Nanobody mutations against a DUF5658 domain-containing protein

The target is an archaeal DUF5658 domain-containing protein: MRIPGNIEGIAYRLVAVGIALDHLSTRIGLLNPLIREFNPFTVNLAQNSLWPPFDAFMLSVAIAIPALFIRKTRLDGRKVMLLFPLIFGAARLGAALHNFALIILWA

The starting nanobody, numbered sequentially along the chain: QVQLVESGGGSVQPGGSLRLSCVVSGYISSVYASGWFRQVPGKGLEWVSGINLSSSTTYYADSVKGRFTISQDNAKNTVYLQMNSLKPEDTAMYYCAAADFYFGRLVPFPYWGKGTQVTVSS

A model of the two together, with the target as the first chain:
């Protein structure tokens, strides 16, 4: 069974959109004073202006490593490397959707 | 239902200190976070400080860092806000708020007390 030819592009778009929407939804959510962020890792990064550079690095790794591995090897299962950007992207998109739902319900 | 009762407000001169208390009751084992908000009449609500009750991690608005300290006493189900070096601009109604366990990074605060007045004036 073959993975569809465009799955690689879908994986990379998912992780990019997921991260972007997570950042956007977080900034919008924090405009409501009744909504606060209590995750120490993210708060620390944001207070030191490091959250966007950290996620730029994560995005770069999520794309570059699978892309390089797929192109530089002949292994039959090489597209399994796309599981990371797919799962990570879906998790980030899910977090963004959760944030938007919170924004709407607490508006 | 979770209930919050604030106390410790009052009048104080600039540079003075007050300690606010917030007693949390009801389904207290499910309360994950607590915090303090304040409001000057005619102005918007301002977040002041918060505490994660499980990890004891504390958070402060920039306007109060170094002057206010939030803490908890789990045996008494009480959250405290120690306010030092008070300024006239700290005059406001102070509200204690709490949040249930919430799966996510952003946490809403649905439970509120009735407030306690803090007045800082000469």
């Amino acid at each position: 069974m073959r993975i569809p030819g465009n799955i690689e592009g879908i994986a990379y778009r998912l992780v990019a959109v997921g991260i972007a929407l997570d950042h956007l939804s977080t900034r919008i959510g924090l405009l409501n004073p009744l909504i606060r962020e209590f995750n120490p890792f993210t708060v620390n990064l944001a207070q030191n202006s490091l959250w966007p550079p950290f996620d730029a690095f994560m995005l770069s790794v999520a794309i570059a490593i699978p892309a390089l591995f797929i192109r530089k090897t002949r292994l039959d299962g090489r597209k399994v490397m796309l599981l990371f950007p797919l799962i990570f992207g879906a998790a980030r998109l899910g977090a963004a959707l959760h944030n938007f739902a919170l924004i709407i319900l607490w508006a | 239902q979770v209930q919050l009762v604030e106390s410790g407000g009052g009048s104080v001169q600039p540079g003075g200190s007050l300690r606010l208390s917030c007693v949390v009751s009801g389904y207290i084992s499910s309360v994950y976070a607590s915090g303090w908000f304040r409001q000057v009449p005619g102005k918007g609500l301002e977040w002041v400080s918060g505490i994660n009750l499980s990890s004891s991690t504390t958070y402060y608005a920039d306007s109060v860092k170094g002057r206010f300290t939030i803490s908890q006493d789990n045996a008494k189900n009480t959250v405290y806000l120690q306010m030092n070096s008070l300024k006239p601009e700290d005059t406001a109604m102070y509200y204690c708020a709490a949040a249930d366990f919430y799966f996510g990074r952003l946490v809403p605060f649905p439970y509120w007390g009735k407030g306690t007045q803090v007045t800082v004036s000469s």

All structures and mutation effects here come from computational prediction, not measurement.

The first mutant is Thr57Ile + Gly104Tyr + Pro108Tyr, spanning CDR2 and CDR3. The old residues have no assignable contacts because the starting nanobody cannot be placed reliably. Predicted affinity increases greatly, and this becomes the working design. Ile57 and Tyr104 rest against target Pro40, the Tyr104 backbone hydrogen-bonds to target Asn39, and Tyr108 meets the target's Leu34, Ile35, Leu102 and Trp106. Covering these nonpolar surfaces probably helps, though the individual contributions are unresolved.

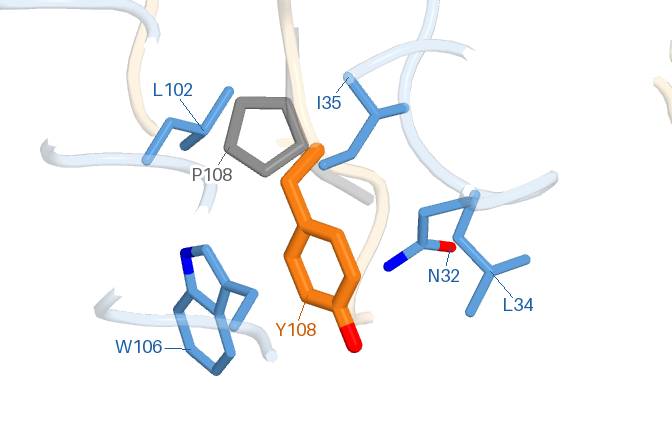
Pro108Tyr by target Leu34, Ile35, Leu102 and Trp106, with the old side chain gray, the new one orange and target residues blue. The close-ups each come from a single predicted structure, whose polar contacts are dashed; a bond that most other predictions lack is treated as absent in the text.

Next comes Ile57Arg + Val107Thr. Ile57 touches target Pro40, while Val107 in CDR3 pairs its backbone with target Arg36 and contacts Phe38. The pair is expected to reduce affinity sharply. No dependable binding mode remains, perhaps because both mutations put polar groups against nonpolar surfaces.

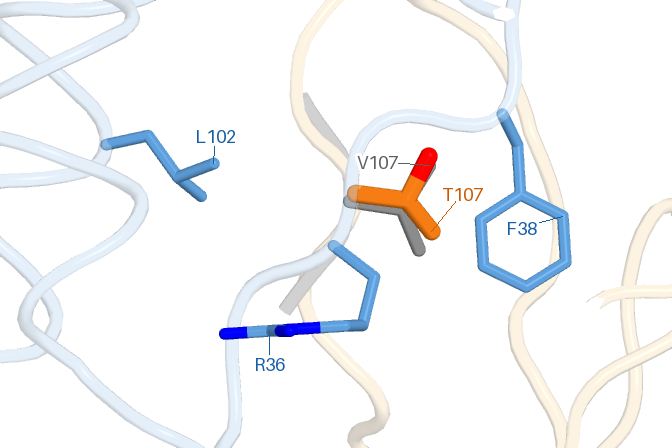
Val107Thr near target Arg36, Phe38 and Leu102.

Ile57Lys + Tyr108His + Phe109Met alters the residues on target Pro40 and the Leu34/Trp106 patch, along with CDR3's Phe109, which pairs its backbone with target Leu34 and lies against Arg36 and Phe38. Predicted affinity decreases steeply. The model cannot settle on a complex, and added charge, added polarity or the lost phenyl ring could each be responsible.

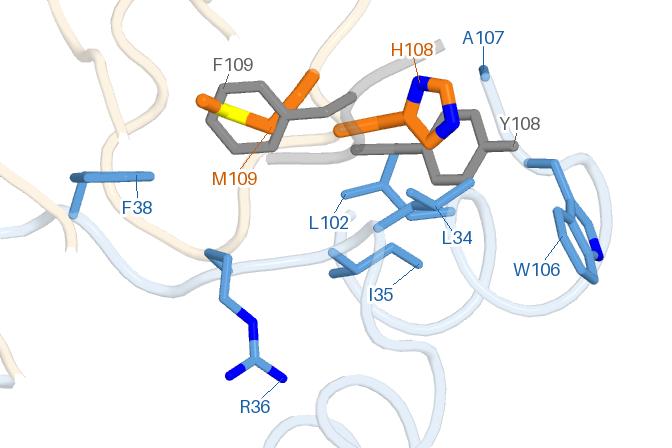
Tyr108His + Phe109Met beside target Leu34, Ile35, Arg36, Phe38 and Trp106.

Tyr104Ile + Arg105Leu changes adjacent CDR3 residues. Tyr104 sits at target Asn39 and Pro40. Arg105 forms salt bridges with target Asp22 and Glu37, hydrogen-bonds to Thr26 and Thr42, pairs its backbone with Phe38 and touches Ala95 and His98. A large decrease in affinity is predicted, and placement becomes uncertain. Leucine cannot satisfy the acidic residues, a plausible cause, although Tyr104Ile may contribute.

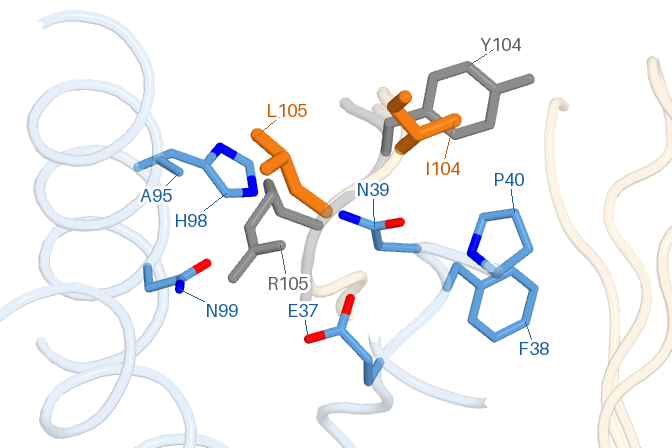
Tyr104Ile + Arg105Leu among target Glu37, Phe38, Asn39, Pro40 and His98.

In Asn52Val + Tyr59Met + Leu106Asn, CDR2's Asn52 only grazes target Phe38, while Tyr59 hydrogen-bonds to that residue's backbone and covers Phe38, Pro40 and Val43. CDR3's Leu106 nestles among target Thr26, Gly29, Leu30, Ile35, Glu37 and Asn99, with backbone hydrogen bonds to His98 and Asn99. Predicted affinity falls heavily, leaving no trustworthy complex. A polar amide may suit the Leu106 pocket poorly, but the Tyr59 ring is gone too.

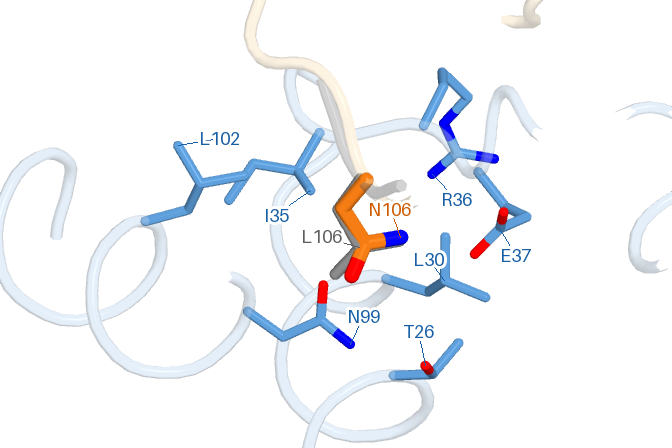
Leu106Asn with target Thr26, Leu30, Ile35, Glu37 and Asn99.

Tyr59Leu + Arg105Ser replaces the ring on target Phe38, Pro40 and Val43 and the charge facing Asp22 and Glu37. This is expected to reduce affinity. Leu59 retains target Phe38 and Pro40 but loses Val43 and the hydrogen bond. Ser105 keeps the backbone pairing and hydrogen-bonds to target Asn99, while Tyr104 loses its bond to target Asn39. The missing salt bridges seem the likeliest cost.

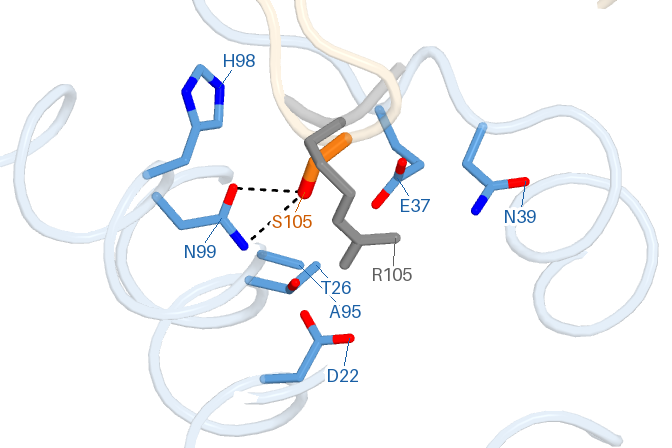
Arg105Ser near target Asp22, Thr26, Glu37 and Asn99.

Tyr59Phe + Pro110Lys removes the hydroxyl that bonds to the target's Phe38 backbone and replaces a CDR3 proline with no steady contact. Predicted affinity increases, so both mutations enter the working design. Phe59 still covers target Phe38, Pro40 and Val43, suggesting the hydroxyl is dispensable. Lys110 reaches target Trp106, where its long aliphatic stem may add useful packing. Either mutation could supply the gain.

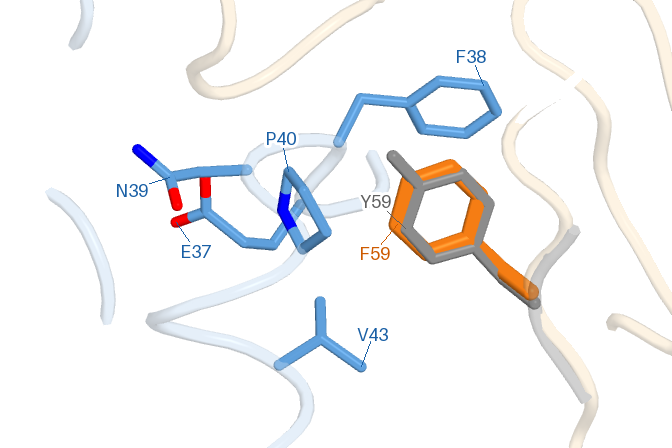
Tyr59Phe against target Phe38, Pro40 and Val43.

Tyr108Phe + Phe109Tyr moves a hydroxyl between the ring on the target's Leu34/Trp106 patch and the ring on its Arg36 and Phe38. The result is a much lower predicted affinity. Phe108 keeps the same partners, whereas Tyr109 holds on to target Leu34 and Arg36 but loses Phe38, which points tentatively to position 109.

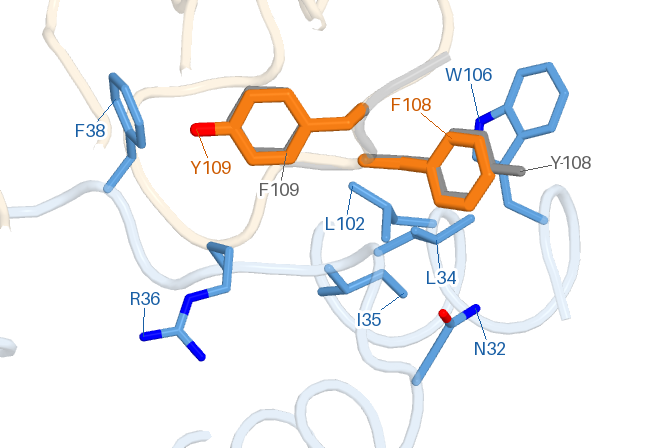
Tyr108Phe + Phe109Tyr alongside target Leu34, Ile35, Arg36, Phe38 and Trp106.

Ser34Leu + Ile57Leu enlarges a CDR1 residue that brushes target Phe38 and reshapes the one on target Pro40. Affinity is predicted to decrease markedly. The binder's Leu34 makes no steady contact and Leu57 still touches target Pro40, so the contacts do not explain the size of the loss.

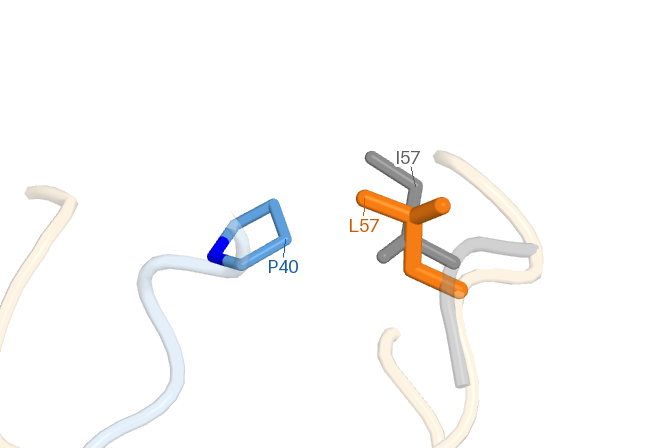
Ile57Leu next to target Pro40.

Phe59Trp + Leu106Ile changes the ring over target Phe38, Pro40 and Val43 and the leucine in the Thr26/Leu30/Ile35 pocket. These mutations are expected to reduce affinity severely. The nanobody loses its defined position. Both residues remain hydrophobic, so shape is the suspect: tryptophan is bulkier, and isoleucine branches closer to the backbone.

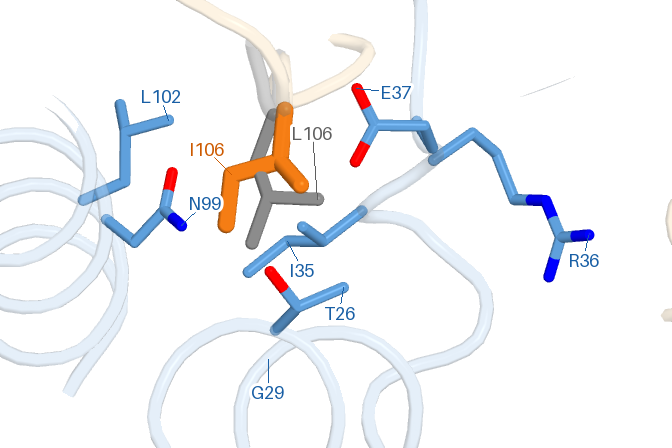
Leu106Ile among target Thr26, Gly29, Ile35, Glu37 and Asn99.

Ala33Arg + Tyr102Ser + Tyr108His takes in a CDR1 and a CDR3 residue that both touch target Phe38, plus the tyrosine on the Leu34/Trp106 patch. Predicted affinity decreases. Arg33 still meets target Phe38, but Ser102 only skims His98 and His108 loses target Leu102. Tyr104 picks up target Gly94, Ala95 and His98, while Arg105 loses the last two and Leu106 its bond to target Asn99. Thinner aromatic packing and a shifted loop may share the blame.

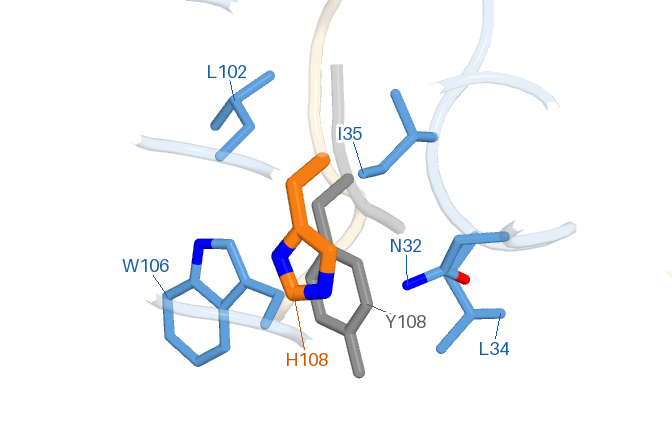
Tyr108His by target Leu34, Ile35, Leu102 and Trp106.

With Gly50Arg + Tyr102Arg, arginines replace a CDR2 glycine at the fringe of target Phe38 and a tyrosine lying against it. Predicted affinity drops substantially. Arg50 hydrogen-bonds to the target's Glu37 backbone. Arg102, Asn52 and Tyr104 contact target Phe38, but Phe59 and Phe109 no longer do. The added bulk at 50 may disrupt the packing around that ring.

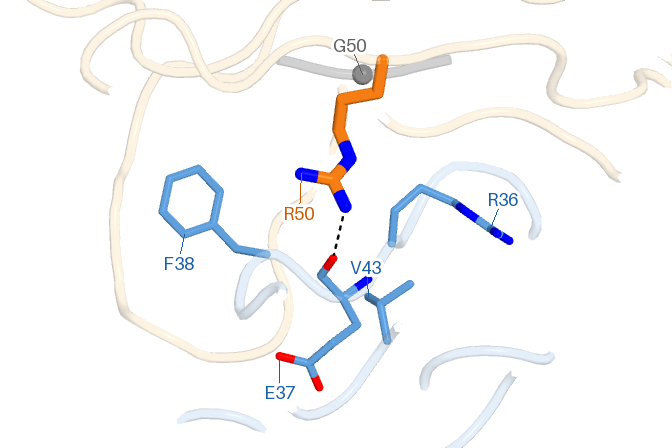
Gly50Arg near target Arg36, Glu37, Phe38 and Val43.

Gly50Arg + Tyr102Val + Tyr108Val changes the same two neighbors of target Phe38 and the ring on the Leu34/Trp106 patch. It is expected to reduce affinity greatly. Both valines keep their predecessors' partners, and Arg105 lies near the like-charged target Arg92. Arg50 again bonds to the target's Glu37 backbone while Phe59 and Phe109 lose Phe38. The repeated pattern implicates Gly50Arg without isolating it.

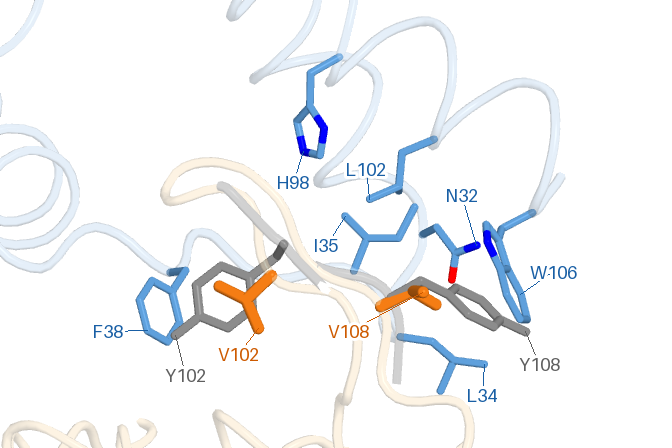
Tyr102Val + Tyr108Val with target Leu34, Ile35, Phe38, His98 and Trp106.

Phe101Thr + Phe103Ser replaces two CDR3 rings, the first without a steady contact and the second just reaching target His98. The pair is expected to enhance affinity and joins the working design. Thr101 touches target Leu102, Ser103 sits against and hydrogen-bonds to target His98, and Arg105 gains contact with target Asn39. Small polar residues probably fit here better than underused aromatics.

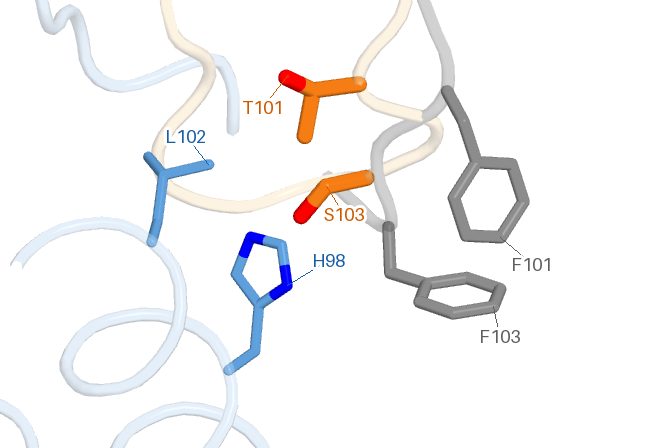
Phe101Thr + Phe103Ser beside target His98 and Leu102.

Ser103Tyr + Arg105His + Tyr108Leu alters the partners of the target's His98, Asp22/Glu37 pair and Leu34/Trp106 patch. Predicted affinity decreases sharply. Tyr103 touches target His98 without a hydrogen bond, His105 keeps only its backbone pairing, and Leu108 loses target Leu102 and Trp106. Thr101, Leu106 and the framework's Tyr60 also shed contacts, so the damage probably has several sources.

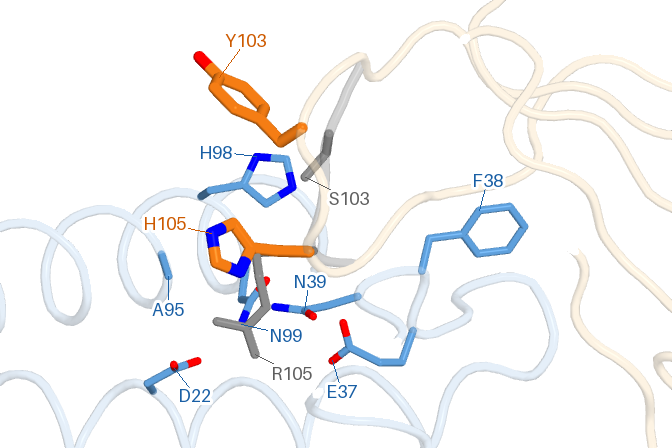
Ser103Tyr + Arg105His near target Asp22, Glu37, Phe38 and His98.

Phe59Tyr + Arg105His restores the original residue over target Phe38, Pro40 and Val43 and replaces the arginine bridging Asp22 and Glu37. The predicted loss of affinity is large. Tyr59 regains its hydrogen bond, though Tyr60 loses one to target Gln47. His105 touches target Ala95 and His98 but forms no salt bridge. Since Tyr59 was compatible with this interface earlier, the shorter, mostly neutral histidine is the likelier cause.

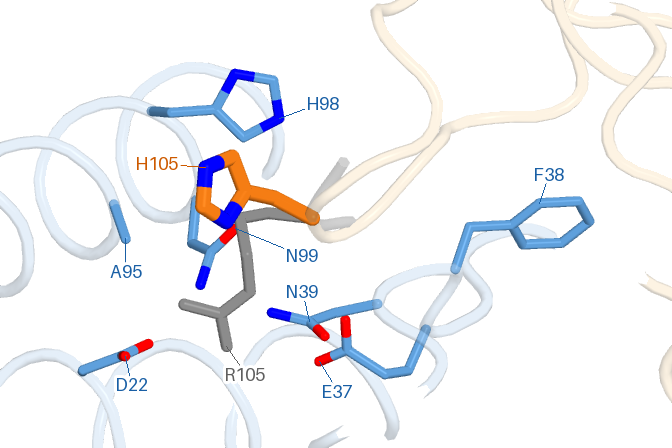
Arg105His with target Asp22, Glu37, Ala95 and His98.

Phe59Leu + Tyr108Phe trims the residues on the target's Phe38/Pro40/Val43 and Leu34/Trp106 patches. Predicted affinity is essentially unchanged, and the working design stays as it is. Leu59 keeps those three partners, Phe108 keeps its patch, and a few peripheral contacts shift. Nonpolar coverage seems sufficient at both sites, which strengthens the case against Arg105Ser and Phe109Tyr in the earlier pairs.

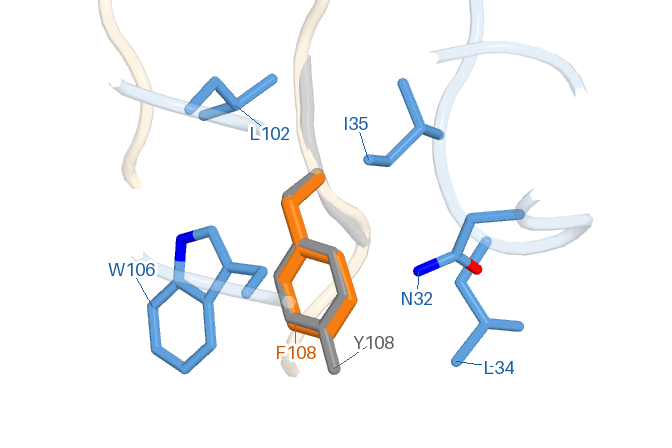
Tyr108Phe against target Leu34, Ile35, Leu102 and Trp106.

Ile57Val + Val107Ile shortens the residue on target Pro40 and lengthens the one at target Arg36 and Phe38. Affinity is predicted to stay about level, and neither mutation is kept. Both positions retain their contacts, although Thr101 slips off target Leu102. Either beta-branched hydrophobic residue apparently serves.

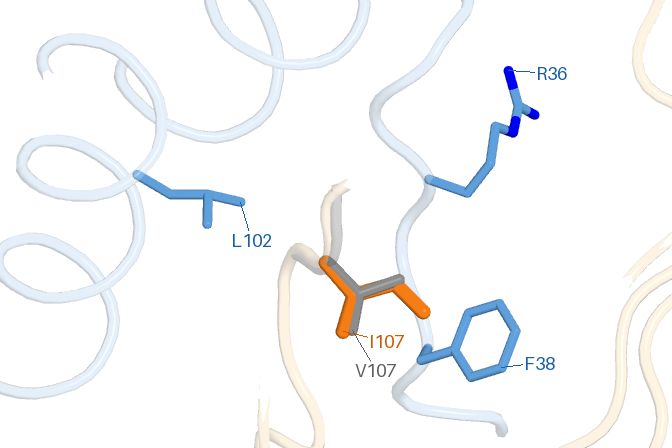
Val107Ile near target Arg36, Phe38 and Leu102.

The best design overall carries Thr57Ile + Tyr59Phe + Phe101Thr + Phe103Ser + Gly104Tyr + Pro108Tyr + Pro110Lys, with a confidently modelled interface and much higher predicted affinity than the start.

Its sequence is: QVQLVESGGGSVQPGGSLRLSCVVSGYISSVYASGWFRQVPGKGLEWVSGINLSSSITFYADSVKGRFTISQDNAKNTVYLQMNSLKPEDTAMYYCAAADTYSYRLVYFKYWGKGTQVTVSS

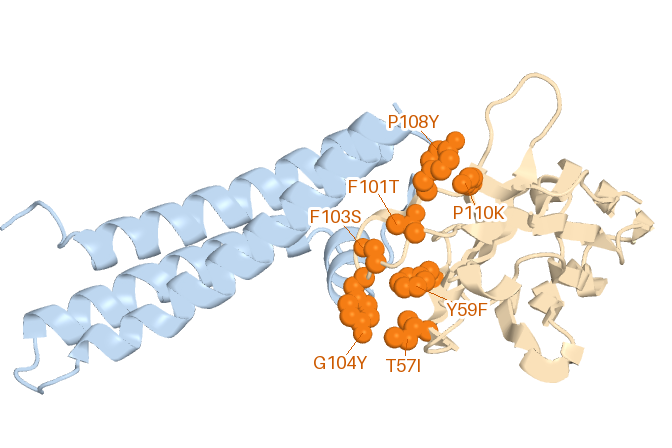
The final complex, with the target pale blue, the binder pale orange and side chains that differ from the start as orange spheres.

The predictions favor a CDR3 whose backbone pairs along target residues 34 to 39, with Arg105 reaching target Asp22 and Glu37 and Leu106 filling the pocket by target Thr26, Leu30 and Ile35. They favor Tyr or Phe at binder position 108 for the target's Leu34, Ile35, Leu102 and Trp106, and Val or Ile at 107 with Phe109 around target Phe38. In CDR2, Ile or Val at 57 and Phe or Leu at 59 suit the surface around target Pro40. Small polar residues at 101 and 103 suit target Leu102 and His98, while Tyr104 and Lys110 arrived in improving combinations.

The changes to avoid, all inferred from combined mutations, are replacing Arg105 or Leu106, putting charge at 57, adding a hydroxyl at 107 or 109, losing the six-membered ring at 108, and crowding target Phe38 with arginine at 50.